# An antibody against a helical face of a Roseovarius DUF6455 protein

This site poses a problem of mixed chemistry. Its helices display methionines, leucines and a phenylalanine beside lysine and acidic side chains, so a binder has to cover greasy surface without leaving buried charges unpaired. The target was a DUF6455 domain-containing protein from Roseovarius, and the binder was an antibody Fv.

Target: MTNVTFKKHADLVDRMANTLGVDLEEVMMEGRMTMDQLGDAVLSCTGCSCPGDCETWLAARQGSADEAPDYCRNADMLVRLREGKTA

Starting design: VH: EVQLVESGGGLVQPGGSLRLSCVASGLKSRAYAFSWVRQAPGKGLEWVSAIASRFPPAYYSDSVKGRFTISRDSSMNTLYLQMDSLRVEDTAVYFCARSKTGIILLLYPGGVEFEYWGQGTLVTVSS VL: QSVVTQPPSVSAAPGQKVTISCSGGSFVFVDNYVSWYQQLPGTAPKLLIYDDEKRQSGIPDRFSGSKSGTSATLDITGLQTGDEADYYCGTFDDKREQNVFGGGTKLTVL

The predicted pose of the binder on its target:
Amino acid sequence: MTNVTFKKHADLVDRMANTLGVDLEEVMMEGRMTMDQLGDAVLSCTGCSCPGDCETWLAARQGSADEAPDYCRNADMLVRLREGKTA
Amino acid sequence: EVQLVESGGGLVQPGGSLRLSCVASGLKSRAYAFSWVRQAPGKGLEWVSAIASRFPPAYYSDSVKGRFTISRDSSMNTLYLQMDSLRVEDTAVYFCARSKTGIILLLYPGGVEFEYWGQGTLVTVSS
Amino acid sequence: QSVVTQPPSVSAAPGQKVTISCSGGSFVFVDNYVSWYQQLPGTAPKLLIYDDEKRQSGIPDRFSGSKSGTSATLDITGLQTGDEADYYCGTFDDKREQNVFGGGTKLTVL
């Protein structure tokens, strides 16, 4: 995997989290997500067939949403984090 | 609305120390990577150091490794550069800069681009 | 000791097009994005282009970036006297694990 691909999907994961009301840095400081789990979320995102649709959806939101798109492979994890649970 | 203001520059003798500060305002609650970038008079830009967030790791150019230390305070609003064992060639304007995304540096040191810049603070190392 | 090379200067008349190149070894460009910065005299740098080709908010479309192989370019069309500045590319050097800038290109609008 190239650094370009990894950076693109790390950015998508972070933007998706923020849109769903999840601050990943705070989650990690609270011990609810490890660095390995963050890396796994990014790798899971690289397996998504819809990164263009994801970027478009994120751009349209400009802030917040209650639910991720149904194609998001990290949706369940992000909802758990929003609820105060572990990854 | 994001503003970065550097301070702490001045005149110092070779072998001396200075501590630079960069106060950021207008930040969202997201983690962001910050860097120091310097420019010697009449010369080009040189990246000095970066830190991803409140967490290690911190990254340094070879030219300053072992002499400079970057850190952030717990509020994430203030960035520091402790400069020790200063040399004449460290004379430069030092800019504080923020990347568009910060979480990337938690995973690897590359991938920063400098979206916001302060106006710089001058460090002069001269006897 | 990564080398990211830019021409020291370029020039063209108002209204013309100029291309500024940025090139390096495989360790610099193969896996990493390139960004472009404008520095007007006496000011801080300003981000023009990120992720090889994306324009920063507020940057007119007469500025464009591209990357192919181990080379990147910044194209400026419709040159204006206000474009007279120093231009830098920036990227990441995988071998040295540090961020690097090209040496800079002075654009003169004649």

Every structure and effect on binding here was computed from a model of the interface, and none was measured. Numbering runs sequentially along each chain. Antibody residues are marked heavy or light, and unmarked residues belong to the target. Each round changed the best design so far, called the parent.

## The N-terminal edge

Round 1 put histidine in place of heavy Gly111 and glutamate in place of light Asp31, and it ranked worse than the starting design. In the parent, the backbone of heavy Gly111 hydrogen-bonded to Lys7, while light Asp31 lay against Thr2 and made a backbone hydrogen bond with Val4. Larger side chains may have crowded these close approaches, but the variant had no reliable pose to inspect.

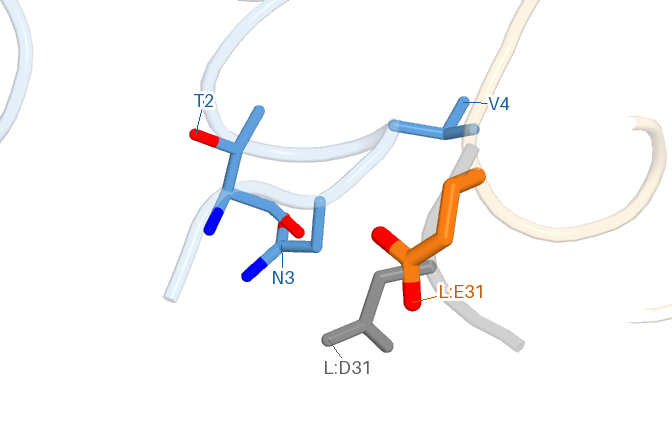
Glutamate in place of light Asp31 near Thr2, Asn3 and Val4, with the old side chain gray, the new one orange and target residues blue. The close-ups each come from a single predicted structure, whose polar contacts are dashed; the text follows the consensus of the predictions, so the two can differ.

Round 2 tried glutamate in place of heavy Tyr108, alanine in place of heavy Gly111, isoleucine in place of light Asp31 and tryptophan in place of light Tyr33. It scored far below the parent. Heavy Tyr108 had rested on Asn3, Phe6 and Lys7, and light Tyr33 on Val4 and Lys7. A carboxylate is a poor substitute for a ring against Phe6, though without a dependable pose the blame could not be assigned.

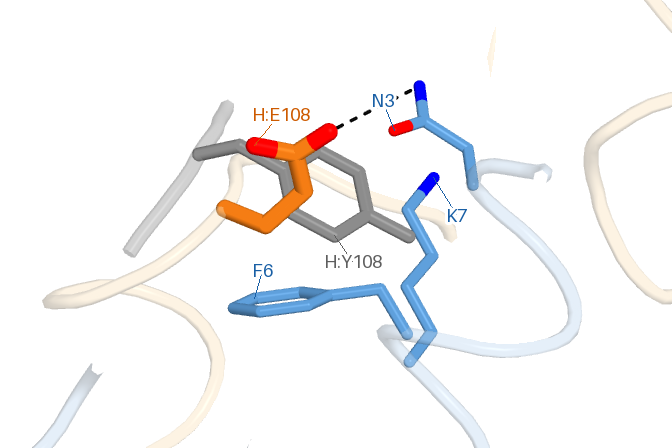
Glutamate in place of heavy Tyr108, with Asn3, Phe6 and Lys7.

Round 3 combined asparagine in place of heavy Arg54, leucine in place of light Asp31, phenylalanine in place of light Tyr33 and glycine in place of light Asp94. The set was predicted to impair binding. It removed the groups behind heavy Arg54's salt bridges to Glu25 and Glu26 and light Asp94's hydrogen bond to Asn3. Again the model could not place the antibody with confidence, and the starting design remained the parent.

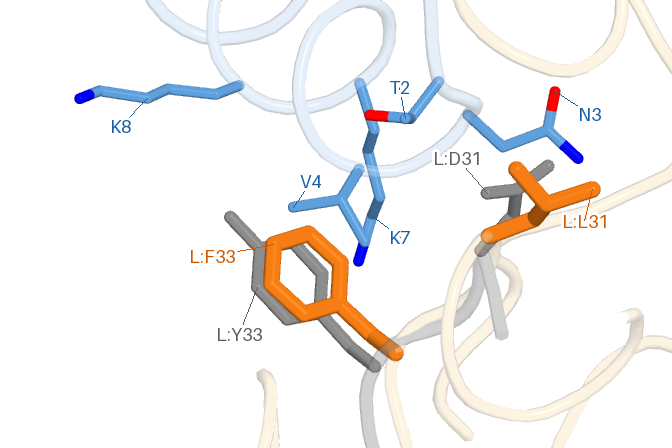
Leucine in place of light Asp31 and phenylalanine in place of light Tyr33, with Thr2, Asn3, Val4, Lys7 and Lys8.

## CDR-H3 along the first helix

Round 4 changed the heavy chain, with alanine in place of Ile104, arginine in place of Leu105, phenylalanine in place of Tyr108 and aspartate in place of Gly111. This design ranked better and became the parent.

Heavy Asp111 kept the backbone hydrogen bond to Lys7 and added packing and a salt bridge, plausibly helping by pairing that charge. Heavy Phe108 held Phe6 but let go of Asn3 and Lys7, and heavy Ala104 touched Lys7 without reaching Ala10. Heavy position 105 had no persistent contact before or after. The gain belonged to the set as a whole.

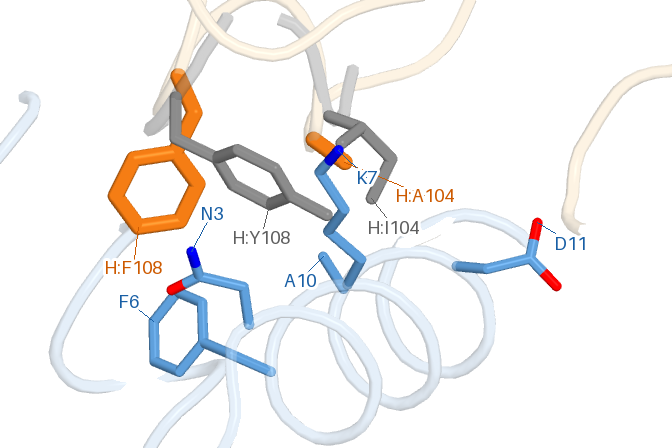
Phenylalanine in place of heavy Tyr108 and alanine in place of heavy Ile104, with Asn3, Phe6, Lys7, Ala10 and Asp11.

## Around Glu25 and the methionines

In round 5 the heavy chain received threonine in place of Ser29, phenylalanine in place of Arg30, tryptophan in place of Ser53 and aspartate in place of Ala104. The result scored below the parent. Heavy Phe30 traded a backbone hydrogen bond to Glu25 for packing on Glu25, Met28 and Met29, while heavy Thr29 and Trp53 found no steady partner. Heavy Asp104 put a charge against nonpolar Ala10, and heavy Asp111 lost its backbone bond to Lys7. Those costs may have outweighed the new packing.

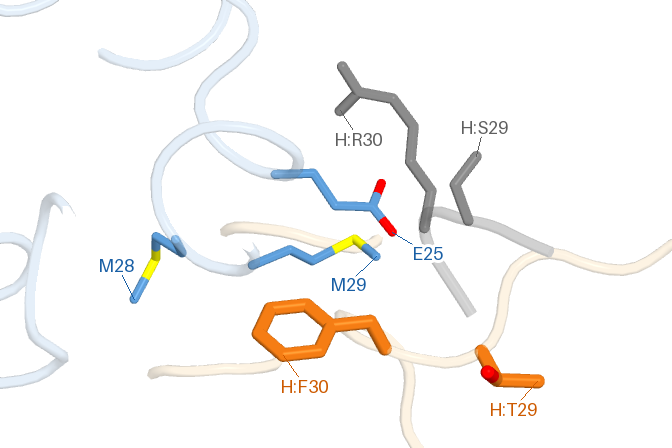
Phenylalanine in place of heavy Arg30 and threonine in place of heavy Ser29 near Glu25, Met28 and Met29, with the parent laid onto the new pose.

Round 6 brought phenylalanine in place of heavy Arg54 and proline in place of heavy Gly110. The pair was predicted to improve binding, and both changes were carried forward.

Heavy Arg54 had already lost its salt bridge to Glu26 in round 4 and was resting on Met29. The ring covered both Met29 and Glu25, a reasonable match for methionine and the aliphatic stem of glutamate. Heavy Pro110 made no lasting contact but may have stiffened CDR-H3. The pose also shifted: heavy Ala104 gained packing on Ala10 and Val13 and a backbone hydrogen bond to Asp14, while heavy Ile103 stopped packing on Ala10, Asp14 and Leu38. Either change could have driven this.

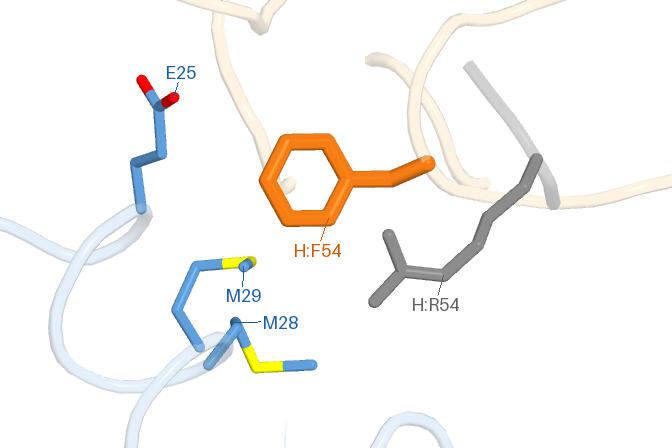
Phenylalanine in place of heavy Arg54 near Glu25, Met28 and Met29, with the parent laid onto the new pose.

Round 7 used proline in place of heavy Phe54, threonine in place of heavy Asp111, lysine in place of light Asp31 and serine in place of light Asp94. It ranked far worse, and no trustworthy pose emerged. The ring on Met29 and the charge partner of Lys7 were both gone, and the new lysine probably added unwelcome positive charge near that end of the helix.

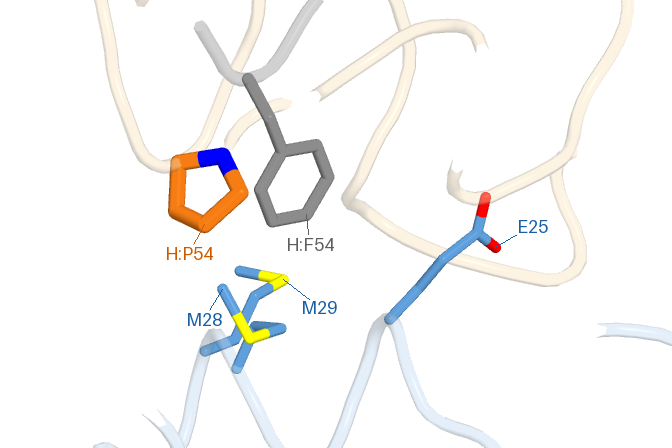
Proline in place of heavy Phe54, with Glu25, Met28 and Met29.

With histidine in place of heavy Ala31 and arginine in place of heavy Phe54, round 8 scored far below the parent. The histidine packed on Glu25, which alanine had only grazed, but the restored arginine touched only Met29. Heavy Phe55 came off Met28, heavy Ala104 off Val13 and heavy Phe108 off Val42. This suggested that the ring helped seat the wider interface, although the histidine could also have disturbed it.

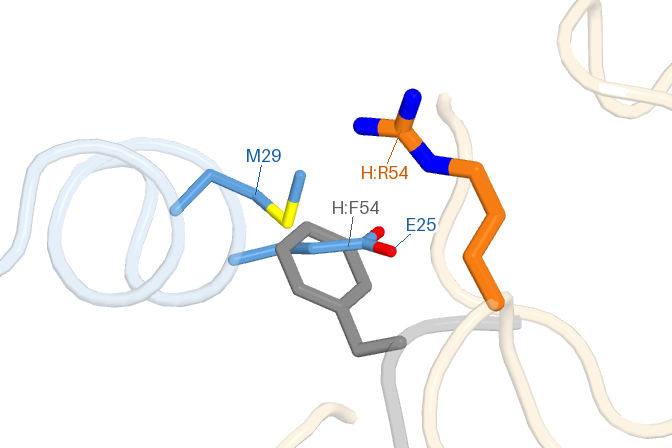
Arginine in place of heavy Phe54 near Glu25 and Met29, with the parent laid onto the new pose.

## Lys7 and the central hydrophobic surface

Round 9 placed asparagine at heavy Asp111 and tyrosine at light Phe92, which was predicted to impair binding severely. Asparagine has nearly the shape of aspartate but no charge, and it kept neither the salt bridge nor the packing with Lys7. Light Tyr92 lost the faint contacts with Asn3 and Lys7. The pose moved, pulling heavy Phe54 from Glu25 and heavy Phe55 from Met28. The missing charge was the likelier cause, but it was not tested alone.

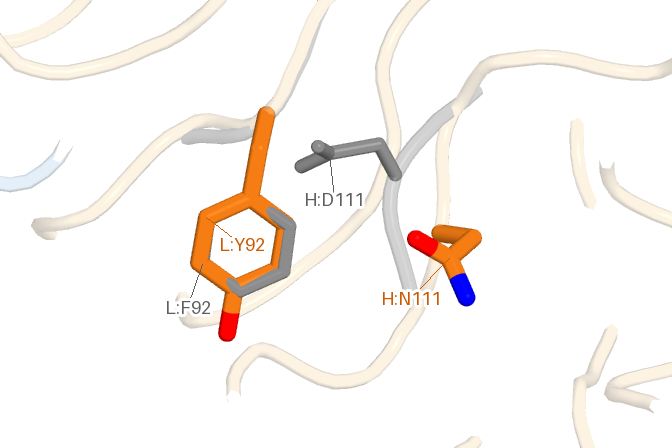
Asparagine in place of heavy Asp111 and tyrosine in place of light Phe92, with the parent laid onto the new pose and no target residue near enough to draw.

Glycine in place of heavy Phe55 and lysine in place of heavy Ile103 made up round 10, which ranked far worse. Glycine abandoned the contacts with Met28 and Met35. The lysine preserved the backbone hydrogen bond to Asp14 but packed on Glu25 instead of Leu24. Both changes withdrew nonpolar contact, which a new salt bridge from heavy Arg105 to Asp11 apparently could not replace.

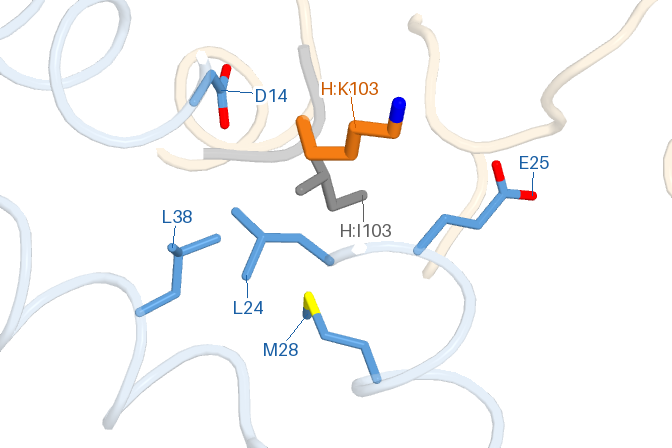
Lysine in place of heavy Ile103, with Asp14, Leu24, Glu25, Met28 and Leu38.

## The backbone beside Asp14

Round 11 gave the heavy chain threonine in place of Ser29, lysine in place of Arg30, serine in place of Gly102 and proline in place of Ala104. It scored below the parent. Heavy Pro104 extended alanine's packing on Ala10, Val13 and Leu38 to Asp14 and Leu24, and heavy Ser102 leaned on Asp14. However, proline has no amide hydrogen, and the backbone bonds to Asp14 from heavy positions 103, 104 and 105 disappeared. Heavy Lys30 also lost the bond to Glu25. The extra packing seemed a poor exchange.

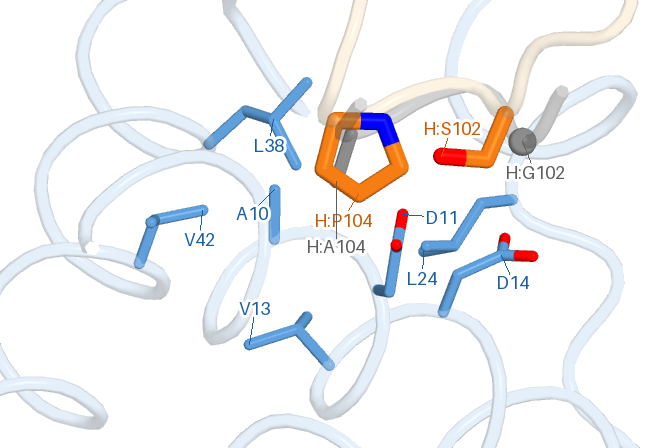
Proline in place of heavy Ala104 and serine in place of heavy Gly102, with Ala10, Asp11, Val13, Asp14, Leu24, Leu38 and Val42.

## CDR-H3 and the neighboring light-chain loops

Round 12 introduced serine in place of heavy Leu107, glycine in place of heavy Asp111, leucine in place of light Phe92 and glutamate in place of light Asp94. The predicted impairment of binding was large. Serine could hardly replace leucine against Met35 and Leu38, and glycine offered Lys7 no charge. These remained inferences from the parent, since the variant's pose was too uncertain to read.

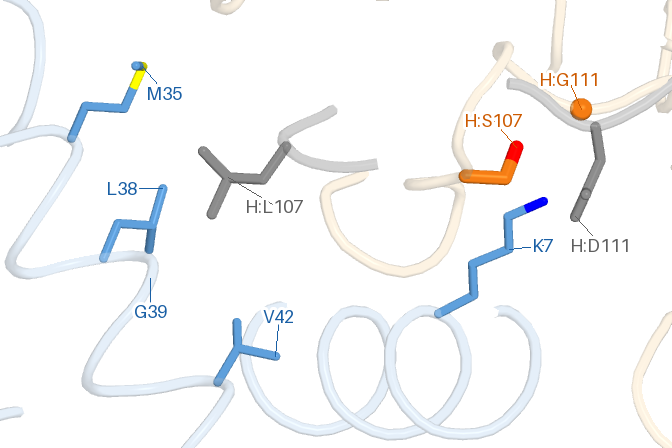
Serine in place of heavy Leu107 and glycine in place of heavy Asp111, laid onto the parent's pose with Lys7, Met35, Leu38, Gly39 and Val42.

Round 13 combined tyrosine in place of heavy Arg30, methionine in place of heavy Ala104, tryptophan in place of heavy Pro109 and aspartate in place of light Phe92. It ranked far worse. Heavy Tyr30 reached Met29, heavy Met104 retained alanine's packing, and light Asp92 formed a salt bridge with Lys7. Yet the heavy positions lost their backbone bonds to Glu25, Asp14 and Lys7, respectively, and heavy Phe55 left Met28. Bulkier side chains may have kept the loops from settling closely.

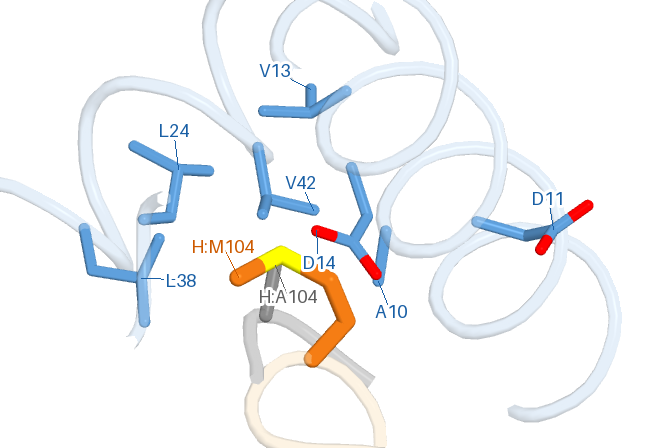
Methionine in place of heavy Ala104, with Ala10, Asp11, Val13, Asp14, Leu24, Leu38 and Val42.

In round 14, threonine in place of heavy Gly102, tyrosine in place of heavy Arg105, glycine in place of heavy Asp111 and serine in place of light Asp94 together scored far below the parent. Heavy Arg105 had packed on Lys7 and Ala10 and bonded to Asp14 through its backbone, despite sitting near the like charge of Lys7. Tyrosine kept none of those contacts. Heavy Gly111 lost Lys7, and light Ser94 only brushed Asn3. New links from heavy Thr102 to Asp11 and heavy Glu113 to Lys7 evidently did not compensate.

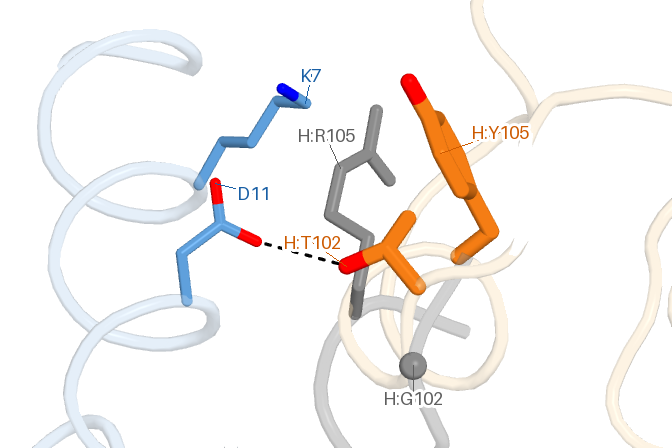
Tyrosine in place of heavy Arg105 and threonine in place of heavy Gly102 near Lys7 and Asp11, with the parent laid onto the new pose.

Round 15 put glutamine in place of heavy Phe55 and methionine in place of light Asn32, and was predicted to impair binding greatly. The methionine packed on Asn3, which asparagine had only skimmed. Glutamine, like glycine earlier, failed to hold Met28 and Met35, and again heavy Ala104 left Val13 and heavy Arg105 lost its bond to Asp14. The repeated pattern suggested that this ring also supported the seating of CDR-H3.

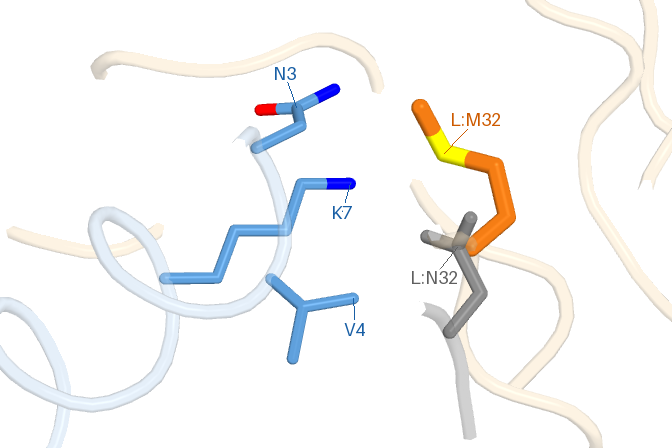
Methionine in place of light Asn32, with Asn3, Val4 and Lys7.

## The whole interface

The best design came from round 6 and ranked far better than the start, with a moderately confident predicted interface. It carried heavy Phe54, Ala104, Arg105, Phe108, Pro110 and Asp111, with the light chain unchanged.

Final design: VH: EVQLVESGGGLVQPGGSLRLSCVASGLKSRAYAFSWVRQAPGKGLEWVSAIASFFPPAYYSDSVKGRFTISRDSSMNTLYLQMDSLRVEDTAVYFCARSKTGIARLLFPPDVEFEYWGQGTLVTVSS VL: QSVVTQPPSVSAAPGQKVTISCSGGSFVFVDNYVSWYQQLPGTAPKLLIYDDEKRQSGIPDRFSGSKSGTSATLDITGLQTGDEADYYCGTFDDKREQNVFGGGTKLTVL

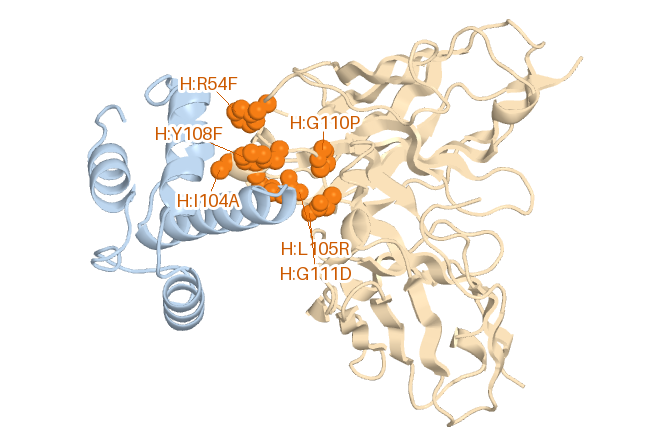
The final complex, with the target pale blue, the antibody pale orange and side chains that differ from the start as orange spheres.

Because changes always came in groups, preferences at single positions remained inferences. The predictions favored aromatic rings at heavy 54 and 55 over Met29, Met28 and Met35, with nonpolar heavy Ile103, Leu107 and Phe108 covering Leu24, Leu38, Phe6 and Val42. They favored a small alanine at heavy 104, with the backbone of heavy 103 to 105 bonded to Asp14, and a carboxylate at heavy 111 for Lys7. At the edges, heavy Arg30 held Glu25 through its backbone, light Asp31 met Thr2 and light Asp94 bonded to Asn3.

The predictions disfavored polar or tiny replacements on the hydrophobic surface, removal of the charge at heavy 111, and added bulk that bought packing at the expense of backbone hydrogen bonds.